# Designing a minibinder for an Enterococcus PRD domain-containing protein

The target is a PRD domain-containing protein from Enterococcus, possibly one domain of it: MHLTLMMTKIIQDVIGIIESELAITFKKDSFNYSRFITHLRHLIQRQVRDQQIFSDNSELYSTVRLQYPKVAACVDKIDAYFEKEYHWKYSDEEKLYLIMHINRVCAEN

The starting minibinder is: MRRRRLSRAERRALDAIEEEALRAVRKVLKILLDILRAKVRVNELEEGDDVERARKLIDKARDKALGKEDDLYRILDAVDEIRRQ

Structure prediction before any mutation:
């Protein structure tokens, strides 16, 4: 599979999930969107290159899910998409980074 | 100007740069998680001017750490670009 085409498709699918689950529309010409895309691409690249970050942050993850339930539900759908389509397993730490980046890009929209 | 294929020494240097940048990324991501720990705790406090001031400082620290993350990804992307030539 060609990585550039695969990455483009994955990013488009993830953006679609976020826009649908959070009922938002990204301003795709903004700096904050461009920064988010870069962070998302590197999150995906770490998985493809077997460079994922692993640690035990399950207690923090549980607290974050209580404080940011809509974004956490959105990330759960993204995680399910990664597992179903690509058989990728993301750690709680990587999902925490995704929650944080989504919260930031949505707040700055 | 045309670029030659990478020498063995050049490939090793790029691998080293990538390894150092990834190590730095992991450190920045750990800092971001510690800042997030502070954020979730400040959200548990009764609101007031002092609490809001603390929350703003936490958010500023997060934004600065995100800037470092951006810089590190630019390094990694530059390494990938050199490898593609």
């Amino acid at each position: 599979m060609h990585l550039t085409l695969m990455m483009t498709k994955i990013i488009q699918d993830v953006i679609g999930i976020i826009e649908s689950e959070l009922a938002i529309t990204f301003k795709k010409d903004s700096f904050n969107y461009s920064r988010f895309i870069t962070h998302l691409r590197h999150l995906i690249q770490r998985q493809v290159r077997d460079q994922q970050i692993f640690s035990d942050n399950s207690e923090l993850y549980s607290t974050v899910r209580l404080q940011y339930p809509k974004v956490a539900a959105c990330v759960d759908k993204i995680d399910a998409y990664f597992e179903k389509e690509y058989h990728w397993k993301y750690s709680d730490e990587e999902k925490l980074y995704l929650i944080m980046h989504i919260n930031r890009v949505c707040a700055e929209n | 100007m045309r670029r030659r294929r990478l020498s063995r020494a050049e490939r090793r240097a790029l691998d080293a740069i990538e390894e150092e940048a990834l190590r730095a990324v992991r450190k920045v991501l750990k800092i971001l998680l510690d800042i997030l720990r502070a954020k979730v705790r400040v959200n548990e406090l009764e609101e007031g001017d002092d609490v809001e001031r603390a929350r703003k400082l936490i958010d500023k620290a997060r934004d600065k750490a995100l800037g470092k993350e951006d810089d590190l990804y630019r390094i990694l992307d530059a390494v990938d670009e050199i490898r593609r030539q």

Every structure and binding outcome here is a computed prediction, and none has been measured.

1. E69D ranks far lower in the prediction than the starting design, which remains the reference, the best design so far. E69, in the binder's second helix, lies against target H39. With aspartate there, the binder can no longer be placed reliably on the target. The charge is the same and the side chain is only one carbon shorter, which suggests that reach matters here.

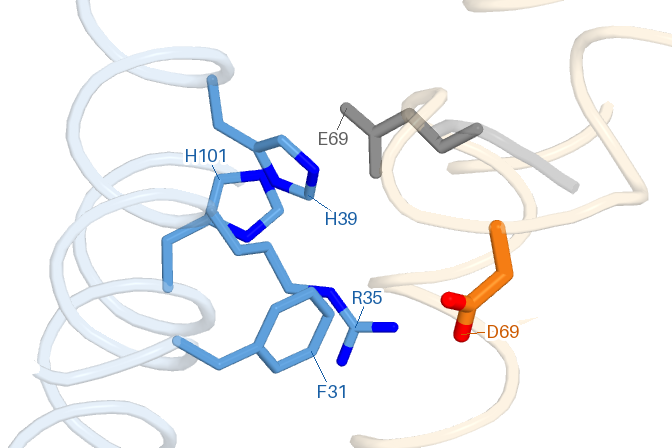
Binder change E69D, laid onto the reference pose near target F31, R35, H39 and H101, with the old side chain gray, the new one orange and target residues blue. Only one of the repeated predictions is pictured each time, with dashes for its possible hydrogen bonds; the description keeps to bonds found in a majority of the models.

2. E44G leaves predicted binding about level, and the reference is unchanged. E44, in the binder's first helix, only grazes target T63 and Q67, and glycine makes no lasting contact. Binder L36 picks up target M100, but with no net benefit. The glutamate seems to contribute little at this edge of the interface.

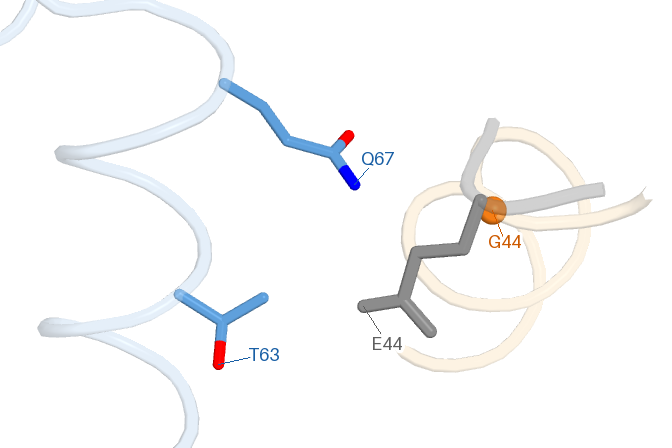
Binder change E44G beside target T63 and Q67.

3. L33R scores about even with the reference and is not adopted. In the first helix, the leucine rests against target E93, L96 and Y97. Arginine gives up L96 and Y97, lies along L60 and E93, and forms a salt bridge with E93. Elsewhere, binder E69 gains a hydrogen bond to target H101, while binder D70 loses its salt bridge to target R35. The new polar contacts may simply offset what is lost.

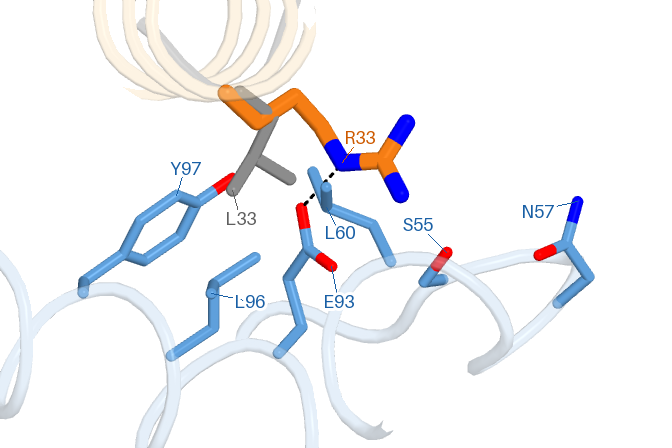
Binder change L33R among target S55, N57, L60, E93, L96 and Y97.

4. With L76G, the predicted ranking hardly moves, so the reference stays. Removing this second-helix side chain ends its contact with target H42. Binder D77 also loses its hydrogen bond to H42, and binder D80 its salt bridge to target R49. Meanwhile, binder L36 and V40 settle against target L60, and L36 against M100, which may compensate. Leucine appears dispensable at 76.

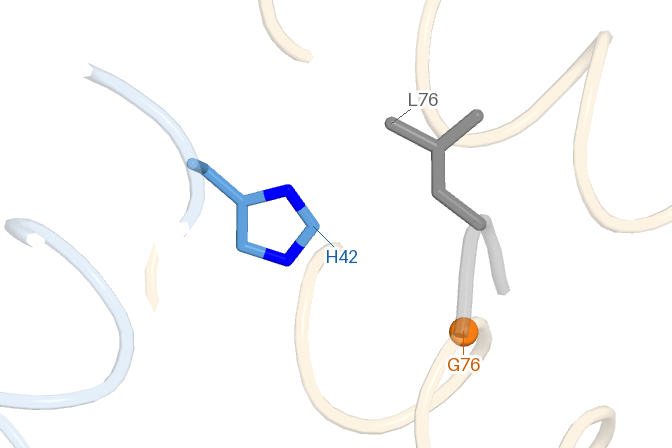
Binder change L76G next to target H42.

5. V40R+E69K brings a large predicted loss and is discarded. In the reference, first-helix V40 sits against target T63 and Q67, with a backbone hydrogen bond to Q67, while binder E69 meets target H39. The variant has no dependable pose from which to read new contacts. Reversing the charge at 69 is a plausible cause, given that position's sensitivity, but the bulky arginine at 40 could also contribute.

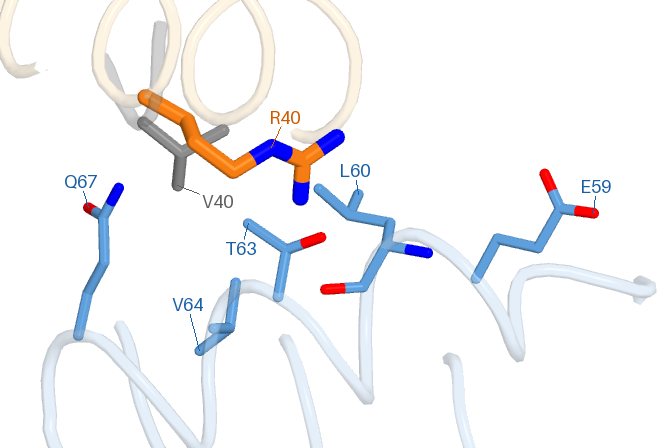
Binder change V40R, laid onto the reference pose near target E59, L60, T63, V64 and Q67.

6. R37F+L66Q+D77E comes out behind in the prediction and is set aside. In the first helix, R37 hydrogen-bonds to target N57 and leans on L60; phenylalanine touches L60 and T63 but cannot make that bond. In the second helix, Q66 only brushes target R104, where leucine rests firmly. Binder E77 trades the aspartate's salt bridge to target R41 and hydrogen bond to H42 for faint contact with S34 and T38. The whole binder also adopts a different pose, so no single change can be blamed.

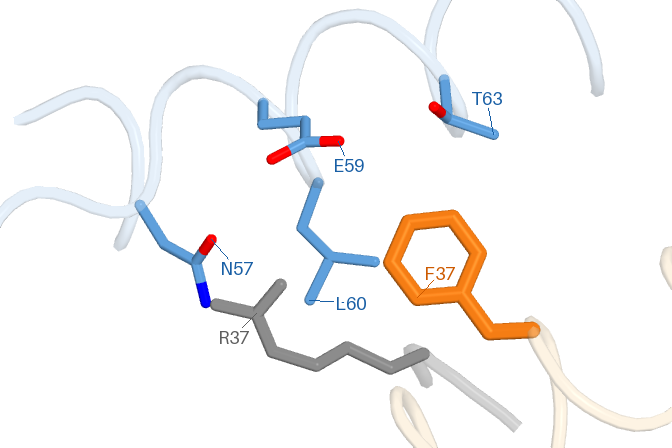
Binder change R37F near target N57, E59, L60 and T63.

7. E18N+L33Y+L76F is a poorer predicted binder than the reference, which stays in place. First-helix E18 only skims target R49 and Q51, and asparagine holds no contact. Binder Y33 keeps target E93 and L96, adds L60, M100 and a hydrogen bond to the E93 backbone, but leaves Y97. Binder F76 lies against target H42 as leucine does, although binder D77 loses its hydrogen bond there. The contacts do not clearly explain the loss, and they show that a richer-looking interface need not rank higher.

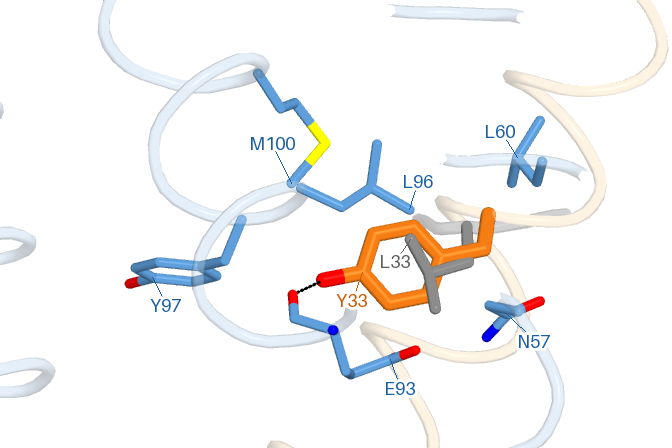
Binder change L33Y among target N57, L60, E93, L96, Y97 and M100.

8. R26D+E69N scores far below the reference in the prediction and is dropped. First-helix R26 normally lies against I53 in a target loop, and binder E69 against target H39, but this variant cannot be docked with any confidence. Asparagine is both shorter than glutamate and uncharged, so the result fits a need for glutamate at 69. The charge reversal at 26 may add to the damage.

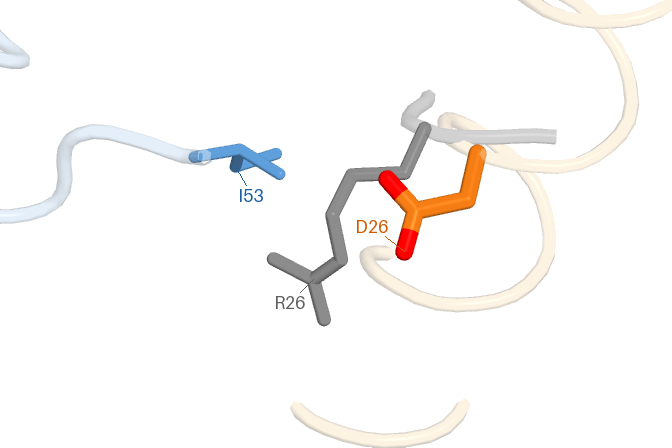
Binder change R26D beside target I53.

9. K30Q makes no appreciable difference to the prediction and is not kept. The first-helix lysine has only glancing contact with target Y97, and glutamine has equally light contact with E93. Binder N43 gains a hydrogen bond to target Y68, while binder L22 slips off target Q51. Neither side chain at 30 seems to do much in this design.

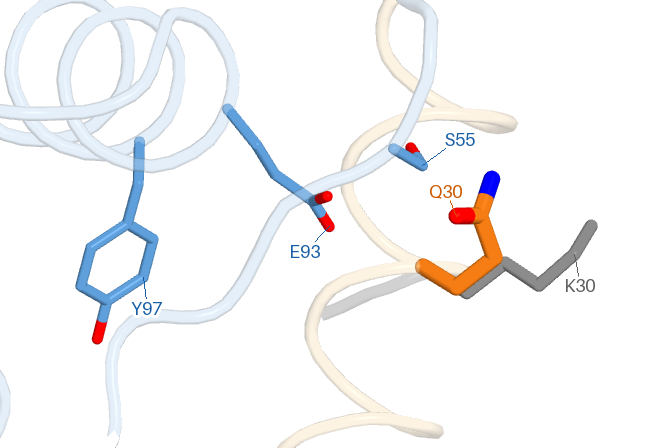
Binder change K30Q near target S55, E93 and Y97.

10. D77S ranks alongside the reference, which again stands. Serine gives up the second-helix aspartate's salt bridge to target R41 and hydrogen bond to H42, and binder D80 loses target R49. In return, binder L36 reaches target M100, binder V40 reaches L60, and binder E69 hydrogen-bonds to H39. These gains may balance the losses, or the salt bridges may be worth little, as is common where water competes for charged groups.

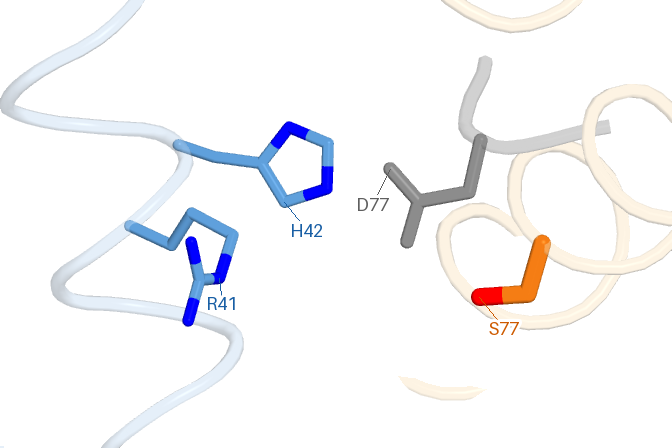
Binder change D77S beside target R41 and H42.

11. L66F comes out ahead in the prediction and becomes the reference. The second-helix leucine contacts only target R104, whereas phenylalanine spans M100, H101 and R104. A broad aromatic face suits methionine, a histidine ring and the flat end of arginine, so better filling of this patch probably explains the gain. Binder L36 also engages target L60 and M100, and binder E69 hydrogen-bonds to H101. The design improves despite losing the contacts from binder L22 to target Q51 and from binder D80 to target R49.

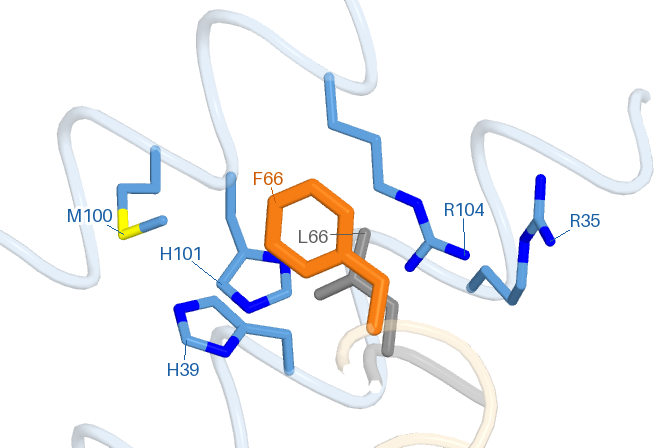
Binder change L66F among target R35, H39, M100, H101 and R104.

12. K39L+R62M gives a predicted gain, and both changes join L66F in the reference. First-helix position 39 just grazes target Y68 with either side chain. Second-helix position 62 rests on target M100 before and after, but methionine is a more natural partner for that nonpolar residue and removes a positive charge near target R104. Salt bridges appear from binder D59 to R104 and from binder K30 to target E93, and binder N43 hydrogen-bonds to Y68. Binder D70 lets go of R104, and binder R26 and L29 leave target I53. Shedding positive charge near a basic surface may help, though neither change is tested alone.

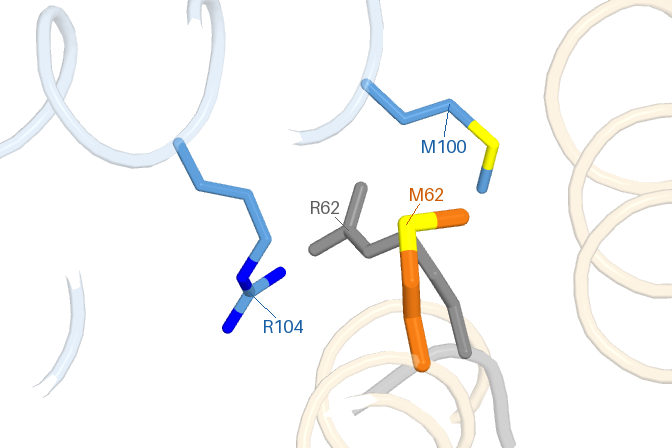
Binder change R62M next to target M100 and R104.

13. G67N ranks lower in the prediction and is not carried forward. The second-helix glycine has only slight contact with target R35, and asparagine forms a hydrogen bond to it. Binder L29 regains target I53, but the salt bridge from binder D59 to target R104 disappears. A side chain at 67 may disturb the arrangement around these arginines, costing more than its hydrogen bond returns.

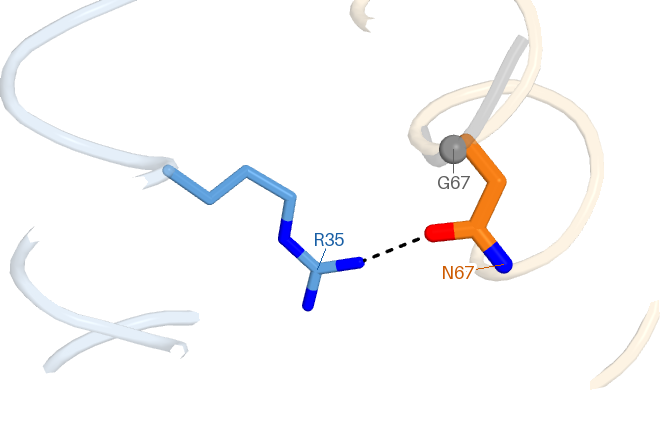
Binder change G67N beside target R35.

14. L22E+V40T+G67N falls behind the reference in the prediction and is also left out. First-helix position 22 stays marginal, with glutamate brushing target R49 as well as Q51. Binder T40 keeps the valine's contacts with target T63 and Q67 but loses L60. Binder N67 hydrogen-bonds to target R35 and R104, and binder D70 forms salt bridges with both, while binder D59, D63 and D80 lose theirs to R104, R35 and R49, respectively. G67N is unfavorable by itself and could account for the result, though threonine may share in it.

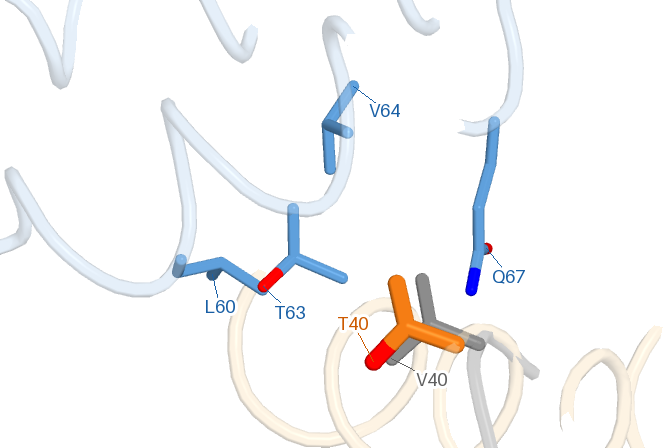
Binder change V40T near target L60, T63, V64 and Q67.

15. For V40T+D49E the prediction is a loss, and the reference holds. Position 49, in the binder's second helix, has no regular contact with the target in either form. Binder T40 again keeps target T63 and Q67 but loses L60. Binder E69 also comes away from target H39, while binder D63 and F66 add contacts with R104 and R35, respectively. Threonine is close to valine in size but swaps a methyl for a hydroxyl, which suits a leucine neighbor less well. That is the likelier cause, although D49E cannot be ruled out.

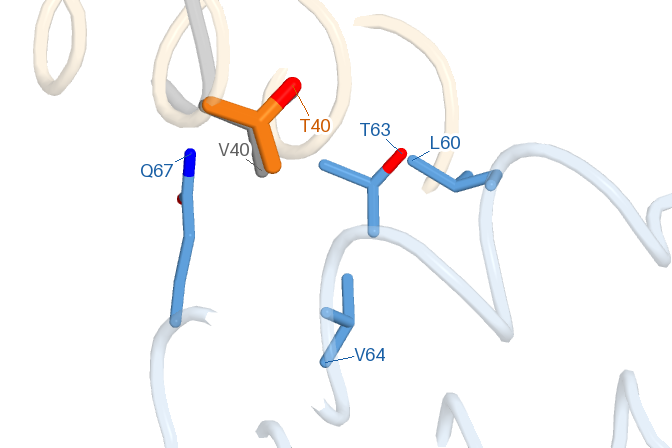
Binder change V40T with target L60, T63, V64 and Q67.

16. L22E+D70K+L76Q is a better predicted binder, and all three changes enter the reference. Binder E22 loses the leucine's faint contact with target Q51. In the second helix, D70 rests only against target R35, whereas the longer lysine lies along S34, R35 and T38 and hydrogen-bonds to S34. Binder Q76 keeps its place against target H42 and adds a hydrogen bond. Binder Y73 gains a backbone hydrogen bond with H42, and binder R26 returns to target I53. The new contacts at 70 and 76 suit this polar surface and plausibly drive the gain, but their shares cannot be separated.

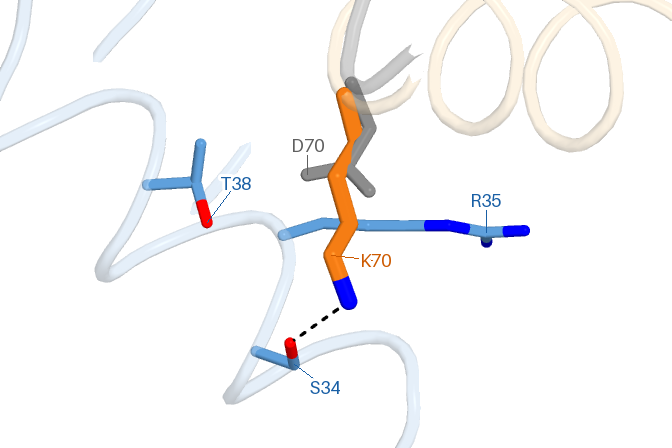
Binder change D70K beside target S34, R35 and T38.

The best design combines L22E, K39L, R62M, L66F, D70K and L76Q. It ranks far higher than the start in the prediction, and its interface is modelled with confidence.

Its sequence is: MRRRRLSRAERRALDAIEEEAERAVRKVLKILLDILRALVRVNELEEGDDVERARKLIDKAMDKAFGKEKDLYRIQDAVDEIRRQ

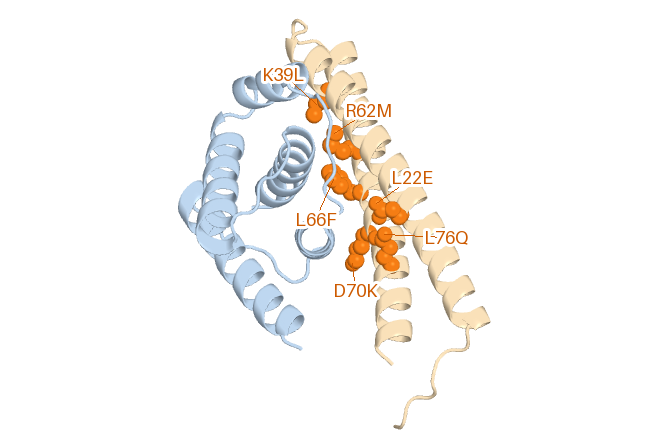
The final complex, with the target pale blue, the binder pale orange and side chains that differ from the start shown as orange spheres.

Against this target, the predictions favor a nonpolar center with well-fitted polar contacts around it. On the binder's first helix, L29, L32, L33, L36 and V40 cover the target surface formed by L60, V64, L96, Y97 and M100. Valine appears preferable to threonine at 40, while 33 tolerates arginine. Binder R26, K30, R37 and N43 border this patch, reaching target Q51, E93, N57 and Q67, respectively.

On the second helix, the predictions favor an aromatic ring at 66 against target M100, H101 and R104, with methionine at 62 fitting alongside it. Position 69 appears to need glutamate, which in the final model hydrogen-bonds to target H39 and H101. Binder Y73 lies across target T38, H39 and H42, flanked by the long polar side chains K70 and Q76, and binder D59 and D63 pair with target R104, with D63 also reaching R35.

The predictions argue against shortening or replacing binder E69, putting asparagine in place of G67, or making position 40 polar. Binder positions 44, 76 and 77 are more forgiving in the starting design. An added hydrogen bond or salt bridge is no assurance of a predicted gain, so judge each by what it displaces.